The target is a bacterial stress-response A/B barrel domain-containing protein, or possibly one domain of it, and the binder was a 116-residue nanobody.

Target sequence: MNVFDRRLFVSAALATGTLAGGPALAAQSPPDRKTQEAAPVIHHVFFWLKNPGSPTDRDLLISGLRTLKAIDVVRQLHIGVPASTEKRDVVDNSYDVSELMIFDSVEDQGRYQTHPLHLAFVKQCGHLWEKVVVYDTLEV

Starting nanobody, numbered sequentially along the chain: EVQLVESGGGLVQAGGSLRLSCAASGSISRIDAMGWYRQAPGKQRVVVASIFLLGTTSYSNSVKGRFTISRDNAKNTVYLQMNSLKPEDTAVYYCWLVDRDFDLYWGQGTQVTVSS

In silico complex, binder last:
């Protein structure tokens, strides 16, 4: 009896071999696992300065943040301050400077974290802030 | 608009030295940082060295102790002194500049080839 109805078999072979060499499928298939994990990452950072009333310290932090644009995996960089939107309990305007970055993937965000220019930014500017909060978000 | 012009690349034997220059010209606002990337054949572009507004420098581990970045603010020029060159340093070296207006500029690149 039978596994000969190993139609599963043929199906397994057919399924795997359906377009095993088929350029139609292969050409259209997502190329690799990295692509599946390549969903954009929104990296949103909020800084509280040690001297929150100091325009000098704020401007130095912003200048340091601008240098991060030279990091190749950073697709977008937006630097901001609290906006003058309507005051609401859910609006947290306690931070002094925000940094918003877009990466193509979690892997690229990881390469940013260890990038020499990012490490140099932290070394140069880390004395300016007392608190940093980071939200890393997968785009859906 | 800023233009970056690199010079000083070339062929050198292992253990030798080269000095790269990159001059910025045009409508230059305050420079927040300048630096160098390199791209070896078949590899991704990687950072080499950077110099920031207040003079702080940074180097990749592969060049630290052998390369020195410096700049001449009067000439808006950054330099990369490359000593003790190795074949692994063979690459196209690109100058870059970030100004206060959030603009990033790149040079065309200069070839450095280190032969054994």
């Amino acid at each position: 009896m039978n596994v000969f109805d190993r139609r599963l078999f043929v199906s397994a072979a057919l399924a795997t071999g359906t377009l095993a060499g088929g350029p139609a499928l292969a050409a259209q298939s997502p190329p690799d696992r990295k692509t599946q994990e390549a969903a954009p990452v929104i990296h949103h950072v909020f800084f509280w300065l040690k001297n929150p009333g100091s325009p000098t310290d704020r401007d130095l932090l912003i200048s340091g943040l601008r240098t991060l644009k030279a990091i190749d995996v950073v697709r977008q960089l937006h630097i901001g301050v609290p906006a003058s939107t309507e005051k609401r309990d859910v609006v947290d305007n306690s931070y002094d400077v925000s940094e918003l970055m877009i990466f193509d993937s979690v892997e690229d965000q990881g390469r940013y974290q260890t990038h020499p220019l990012h490490l140099a930014f932290v070394k140069q500017c880390g004395h300016l802030w007392e608190k940093v909060v980071v939200y890393d978000t997968l785009e859906v | 608009e800023v233009q970056l012009v690199e010079s000083g690349g070339g062929l050198v034997q292992a253990g030798g030295s080269l000095r790269l220059s990159c001059a910025a010209s045009g409508s230059i606002s305050r420079i927040d940082a300048m630096g160098w990337y390199r791209q070896a054949p078949g590899k991704q572009r990687v950072v080499v060295a950077s110099i920031f507004l207040l003079g702080t420098t940074s180097y990749s581990n592969s060049v630290k102790g052998r390369f020195t970045i410096s700049r001449d603010n009067a000439k808006n020029t950054v330099y990369l002194q490359m000593n003790s060159l190795k074949p692994e340093d063979t690459a196209v070296y690109y100058c870059w500049l970030v100004d206060r207006d959030f603009d990033l500029y790149w040079g065309q690149g200069t070839q450095v080839t280190v032969s054994s």

The site was largely helical, spanning target residues Thr56 to Ile71 and His115 to Cys125, with nearby strand residue Leu77. All structures and binding outcomes here were predicted by computer, and none was measured.

## Candidate 1

Phe102Ala, in CDR3, was expected to help binding and was carried forward. Phenylalanine had lain against target Arg66, Lys69, Leu77 and Ile79. Alanine kept only the Arg66 contact and a backbone hydrogen bond to Lys69, suggesting that a compact side chain seated the loop more comfortably.

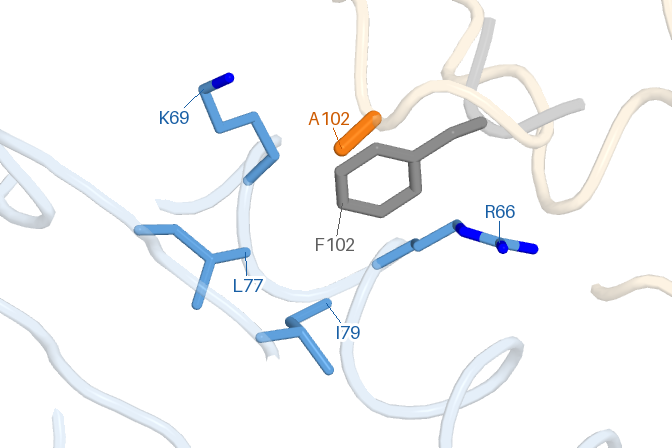
Phe102Ala beside target Arg66, Lys69, Leu77 and Ile79, with the old side chain gray, the new one orange and target residues blue. Throughout, dashed lines are the polar contacts of just the one model drawn; the text counts only contacts that most of the models share.

## Candidate 2

Ile31Gly, in CDR1, was expected to hurt greatly and was discarded. The isoleucine had no consistent target contact, yet the mutant could not be placed reliably. Contacts did not explain this, although glycine may have altered the loop's shape.

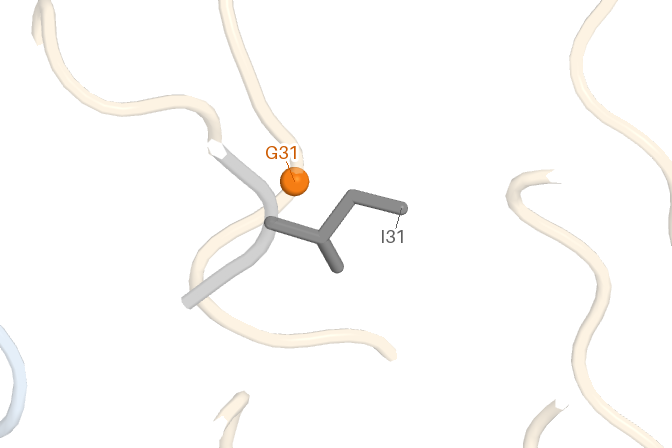
Ile31Gly, with no target residue near enough to draw.

## Candidate 3

The CDR2 mutation Gly55Asp was expected to help, and it joined the best design so far. Neither residue engaged the target consistently, so the gain was probably indirect. Elsewhere, binder Val47 left target His115, and binder Arg100 moved away from the like charge of target Arg66.

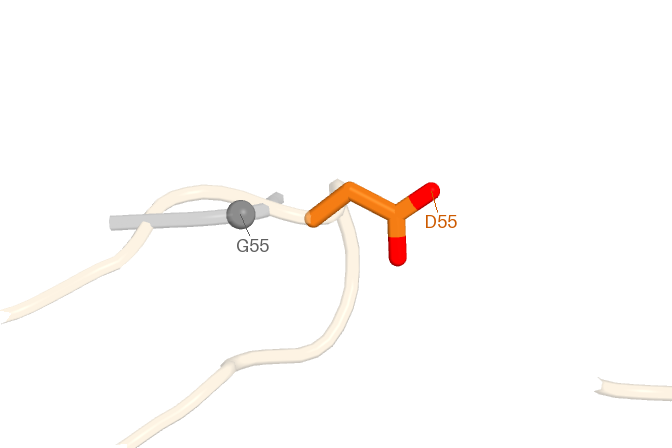
Gly55Asp, with no target residue within drawing range.

## Candidate 4

Leu54Glu, also in CDR2, was expected to hurt and was dropped. Leucine had rested against target Leu60, which glutamate only grazed. A carboxylate was presumably a poor partner for this hydrophobic surface.

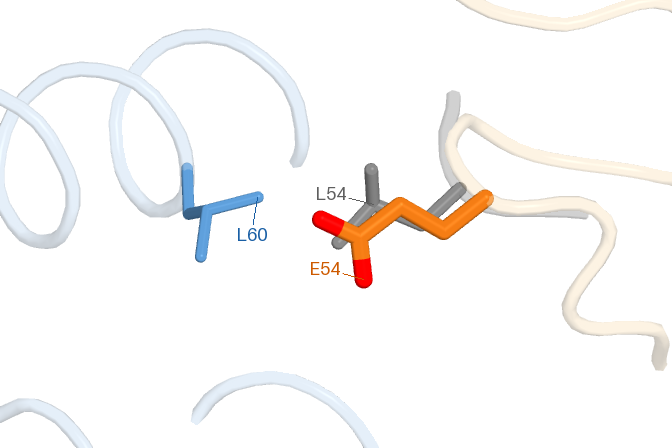
Leu54Glu beside target Leu60.

## Candidate 5

Together, Ile31Gly in CDR1 and Arg100Glu in CDR3 were expected to help greatly, and both were kept. The Gly31 backbone now hydrogen-bonded to target Ser63 and Arg66. Glu100 lay against Arg66, replacing the arginine's backbone hydrogen bond.

Binder Phe52 gained contact with target Leu60 and Ser63. Binder Ala33 reached target Arg66, which lost both its repulsive neighbor, binder Arg30, and its salt bridge to binder Asp32. Less positive charge near Arg66 may have favored this arrangement, but neither mutation could be credited alone. Given candidate 2, the effect of Gly31 evidently depended on context.

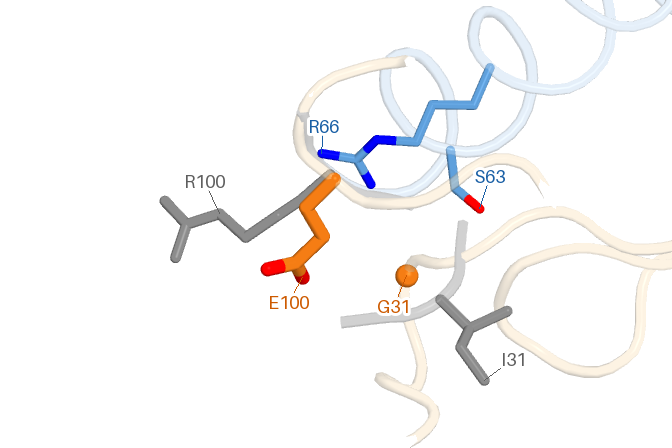
Ile31Gly and Arg100Glu near target Ser63 and Arg66, with the old binder laid onto the new pose.

## Candidate 6

Ser58Ile, in CDR2, was expected to hurt badly and was rejected. Isoleucine pressed against target Ala120 and Gln124, which serine had only skimmed. However, backbone hydrogen bonds from binder Thr57 to target Gln124 and binder Ala102 to target Lys69 disappeared, as did binder Leu53's packing against target Ser63. Branching close to the backbone may have displaced the binder.

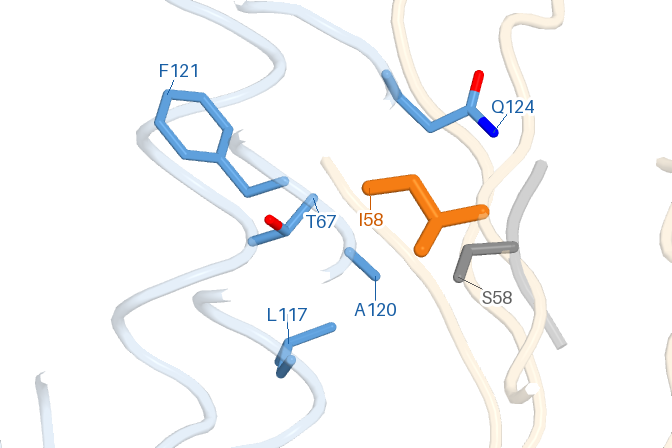
Ser58Ile among target Thr67, Leu117, Ala120, Phe121 and Gln124.

## Candidate 7

The CDR3 mutation Val98Tyr was expected to hurt severely and was not retained. Valine had nestled against target Arg66 and Lys69, whereas the mutant had no dependable binding pose. The space probably could not hold an aromatic ring.

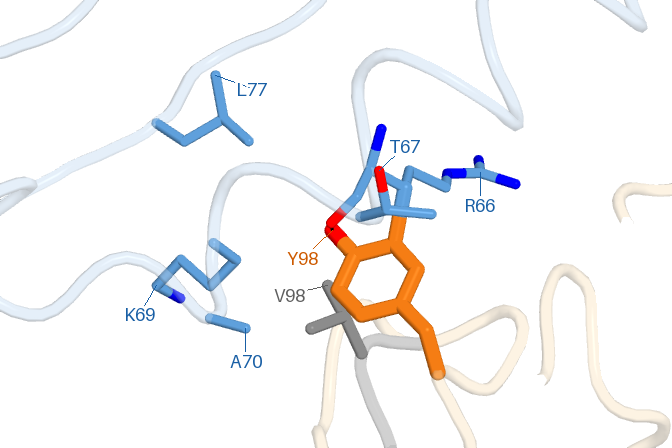
Val98Tyr among target Arg66, Thr67, Lys69, Ala70 and Leu77.

## Candidate 8

Asp103Tyr, further along CDR3, was also expected to hurt greatly and was discarded. Aspartate had brushed target Lys69, while tyrosine found no lasting partner. Binder Glu100 lost contact with target Arg66, and binder Ala102 lost its hydrogen bond to Lys69. The acid may have supported the loop's position beside these basic residues.

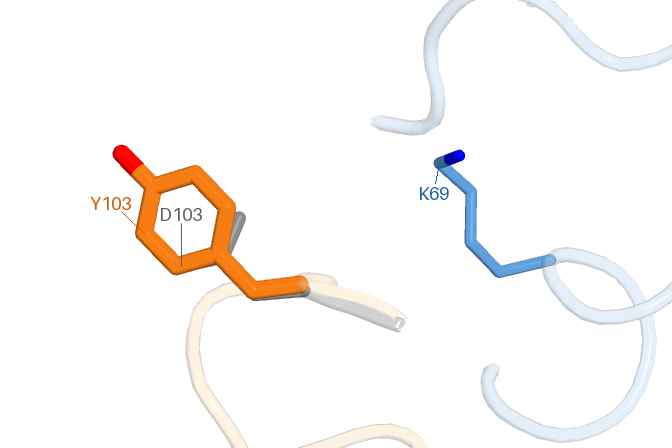
Asp103Tyr near target Lys69.

## Candidate 9

Combining Phe52Met in CDR2 with Ala102Asp in CDR3 was expected to hurt, and neither was kept. Methionine preserved the ring's contacts with target Leu60, Ser63 and Gly64 but lost Thr67, Gln124 and Cys125. Asp102 formed a salt bridge with target Arg66, kept the Lys69 hydrogen bond and exchanged Leu77 for Ile79. The backbones of binder Asp99 and Glu100 bonded to Arg66, while binder Gly31 released Ser63. These polar gains apparently did not offset the losses.

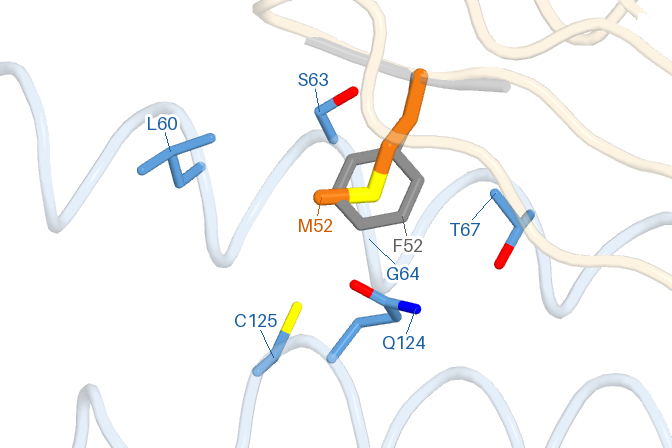
Phe52Met among target Leu60, Ser63, Gly64, Thr67, Gln124 and Cys125.

## Candidate 10

Ser50Val, in CDR2, was expected to hurt substantially and was dropped. Valine firmed up serine's faint contact with target Leu117, and binder Thr56 gained a hydrogen bond to target Gln124. However, binder Phe52 left target Leu60 and Ser63, and binder Gly31 lost its Ser63 bond. The rigid, branched side chain may have shifted the binder off that helix.

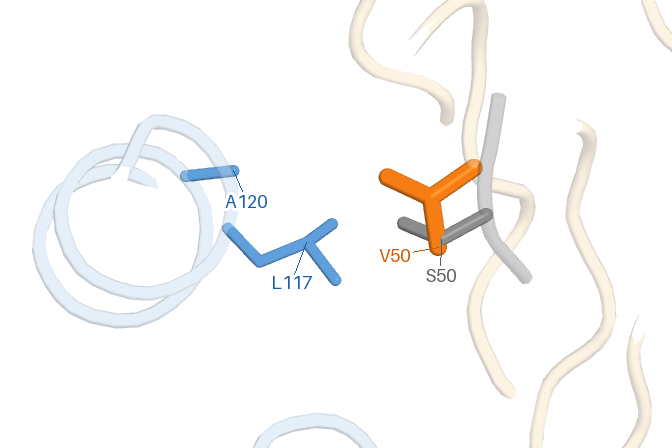
Ser50Val beside target Leu117 and Ala120.

## Candidate 11

Ser50Gln was expected to make little difference and was not adopted. Glutamine also lay more closely against target Leu117 than serine had, but disturbed no other contacts, perhaps because it was more flexible than valine.

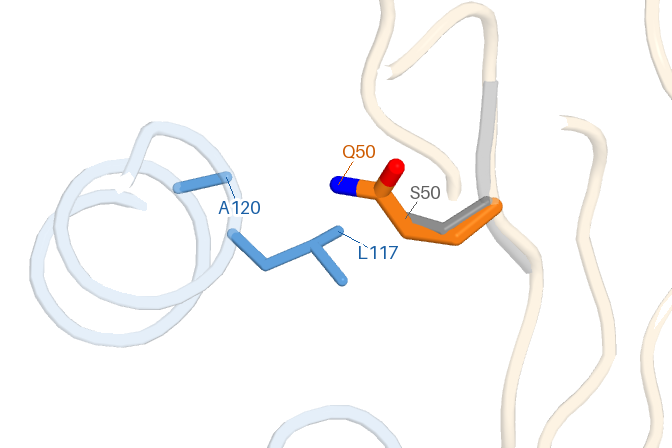
Ser50Gln beside target Leu117 and Ala120.

## Candidate 12

With Ser58Tyr, predicted binding stayed about the same, as did the best design so far. Tyrosine covered target Leu117 and Ala120, replacing serine's light contacts with Ala120 and Gln124, and binder Lys64 moved away from target Lys123. Bulk alone was therefore unlikely to explain isoleucine's penalty here.

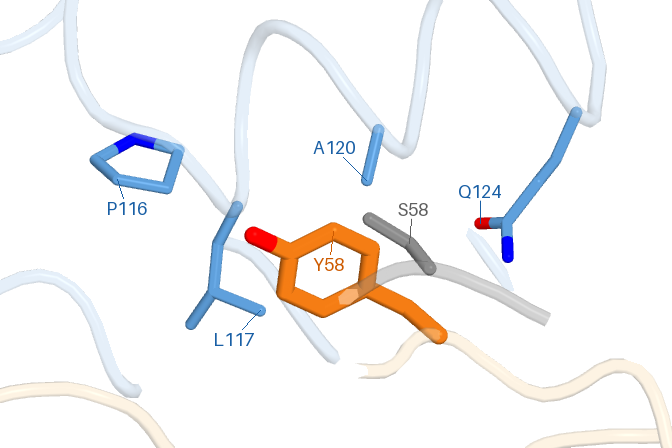
Ser58Tyr near target Pro116, Leu117, Ala120 and Gln124.

## Candidate 13

Leu53Ile in CDR2 with Leu104Tyr in CDR3 was expected to hurt greatly, and the pair was rejected. Leu53 had contacted target Asp59, Leu60 and Ser63, with a backbone hydrogen bond to Ser63, while Leu104 had rested against target Lys69 and Ala70. The mutant could not be positioned with confidence, and either change in shape could have been responsible.

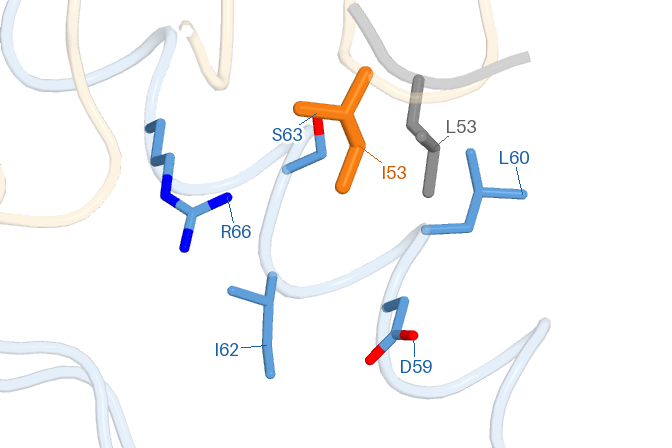
Leu53Ile near target Asp59, Leu60, Ile62, Ser63 and Arg66, with the variant laid onto the earlier design's pose.

## Candidate 14

Phe52Met alone was expected to hurt and was discarded. Methionine retained target Ser63 and Gly64 but lost Leu60, Thr67, Gln124 and Cys125, suggesting that the broad ring was needed to span both helices. This mutation could account for candidate 9's decline, leaving the effect of Ala102Asp uncertain.

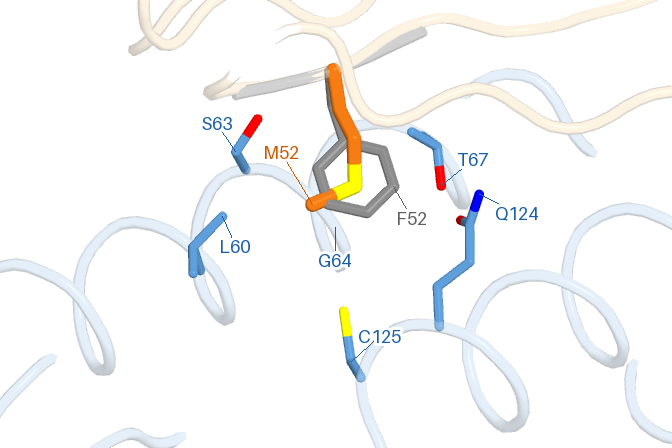
Phe52Met among target Leu60, Ser63, Gly64, Thr67, Gln124 and Cys125.

## Candidate 15

Ser50Arg was expected to be roughly neutral and was not carried forward. Reaching further than serine, arginine lay against target Thr67 and Leu117 and hydrogen-bonded to Gln124. As with glutamine, a flexible side chain appeared to fit, but its extra contacts brought no predicted gain.

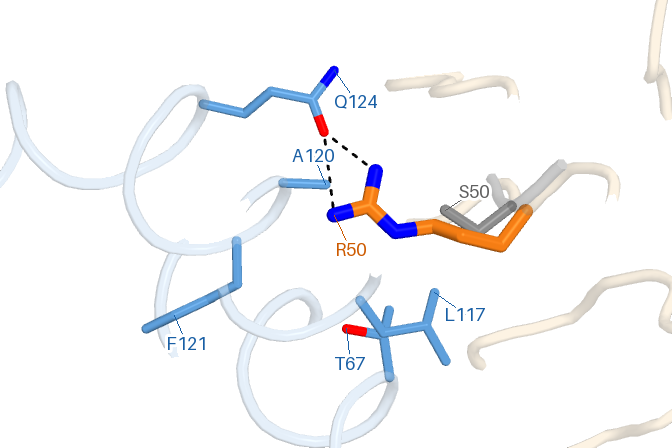
Ser50Arg among target Thr67, Leu117, Ala120, Phe121 and Gln124.

## Candidate 16

Ala102Gly, in CDR3, was expected to hurt greatly and was dropped. Glycine lost alanine's contact with target Leu77 and its hydrogen bond to Lys69, which it only grazed. Binder Phe52 left target Leu60, and binder Glu100 exchanged packing against target Arg66 for a backbone hydrogen bond. The methyl group may have both filled space and restrained the loop.

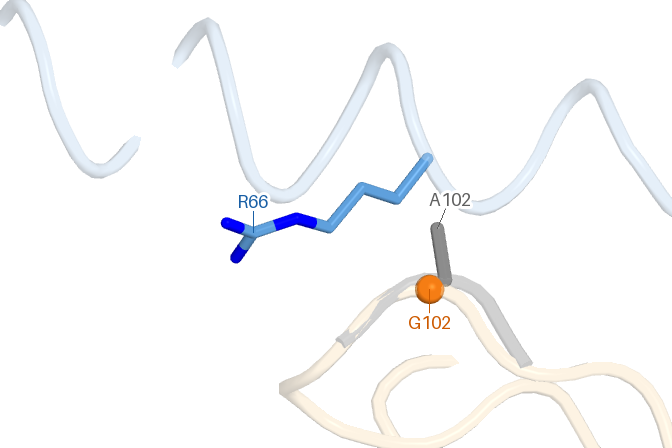
Ala102Gly near target Arg66, with the old binder laid onto the new pose.

## The final design and the target's preferences

Candidate 5 was best overall, carrying Ile31Gly, Gly55Asp, Arg100Glu and Phe102Ala. It was predicted to bind far better than the starting nanobody, with a confidently modelled interface.

Final sequence: EVQLVESGGGLVQAGGSLRLSCAASGSISRGDAMGWYRQAPGKQRVVVASIFLLDTTSYSNSVKGRFTISRDNAKNTVYLQMNSLKPEDTAVYYCWLVDEDADLYWGQGTQVTVSS

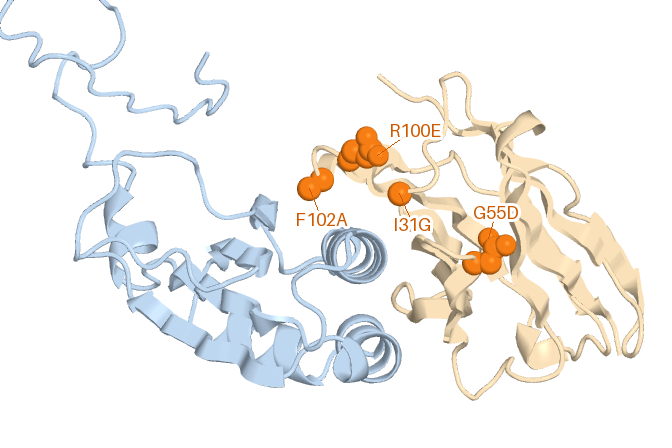
The final complex, with the target pale blue, the binder pale orange and side chains that differ from the start shown as orange spheres.

The predictions favored a hydrophobic CDR2, with aromatic Phe52 spanning the target's helices and Leu53 and Leu54 against target Leu60. Along target Arg66 and Lys69, they favored a CDR3 with compact Val98 and Ala102, acidic Asp103 and aliphatic Leu104, although Leu53 and Leu104 were only tested together. Gly31 was favored when paired with Glu100, and Asp55 helped without a direct contact. Binder Tyr37, Val47 and Trp96 covered the region around target Ala70 and Leu117 but were never varied.

The predictions disfavored valine at binder position 50 and isoleucine at 58, both branched near the backbone, though longer side chains were tolerated there. They also argued against methionine at 52, glutamate at 54, tyrosine at 98 or 103, glycine at 102, and added contacts that came at the expense of backbone hydrogen bonds to target Ser63, Lys69 or Gln124.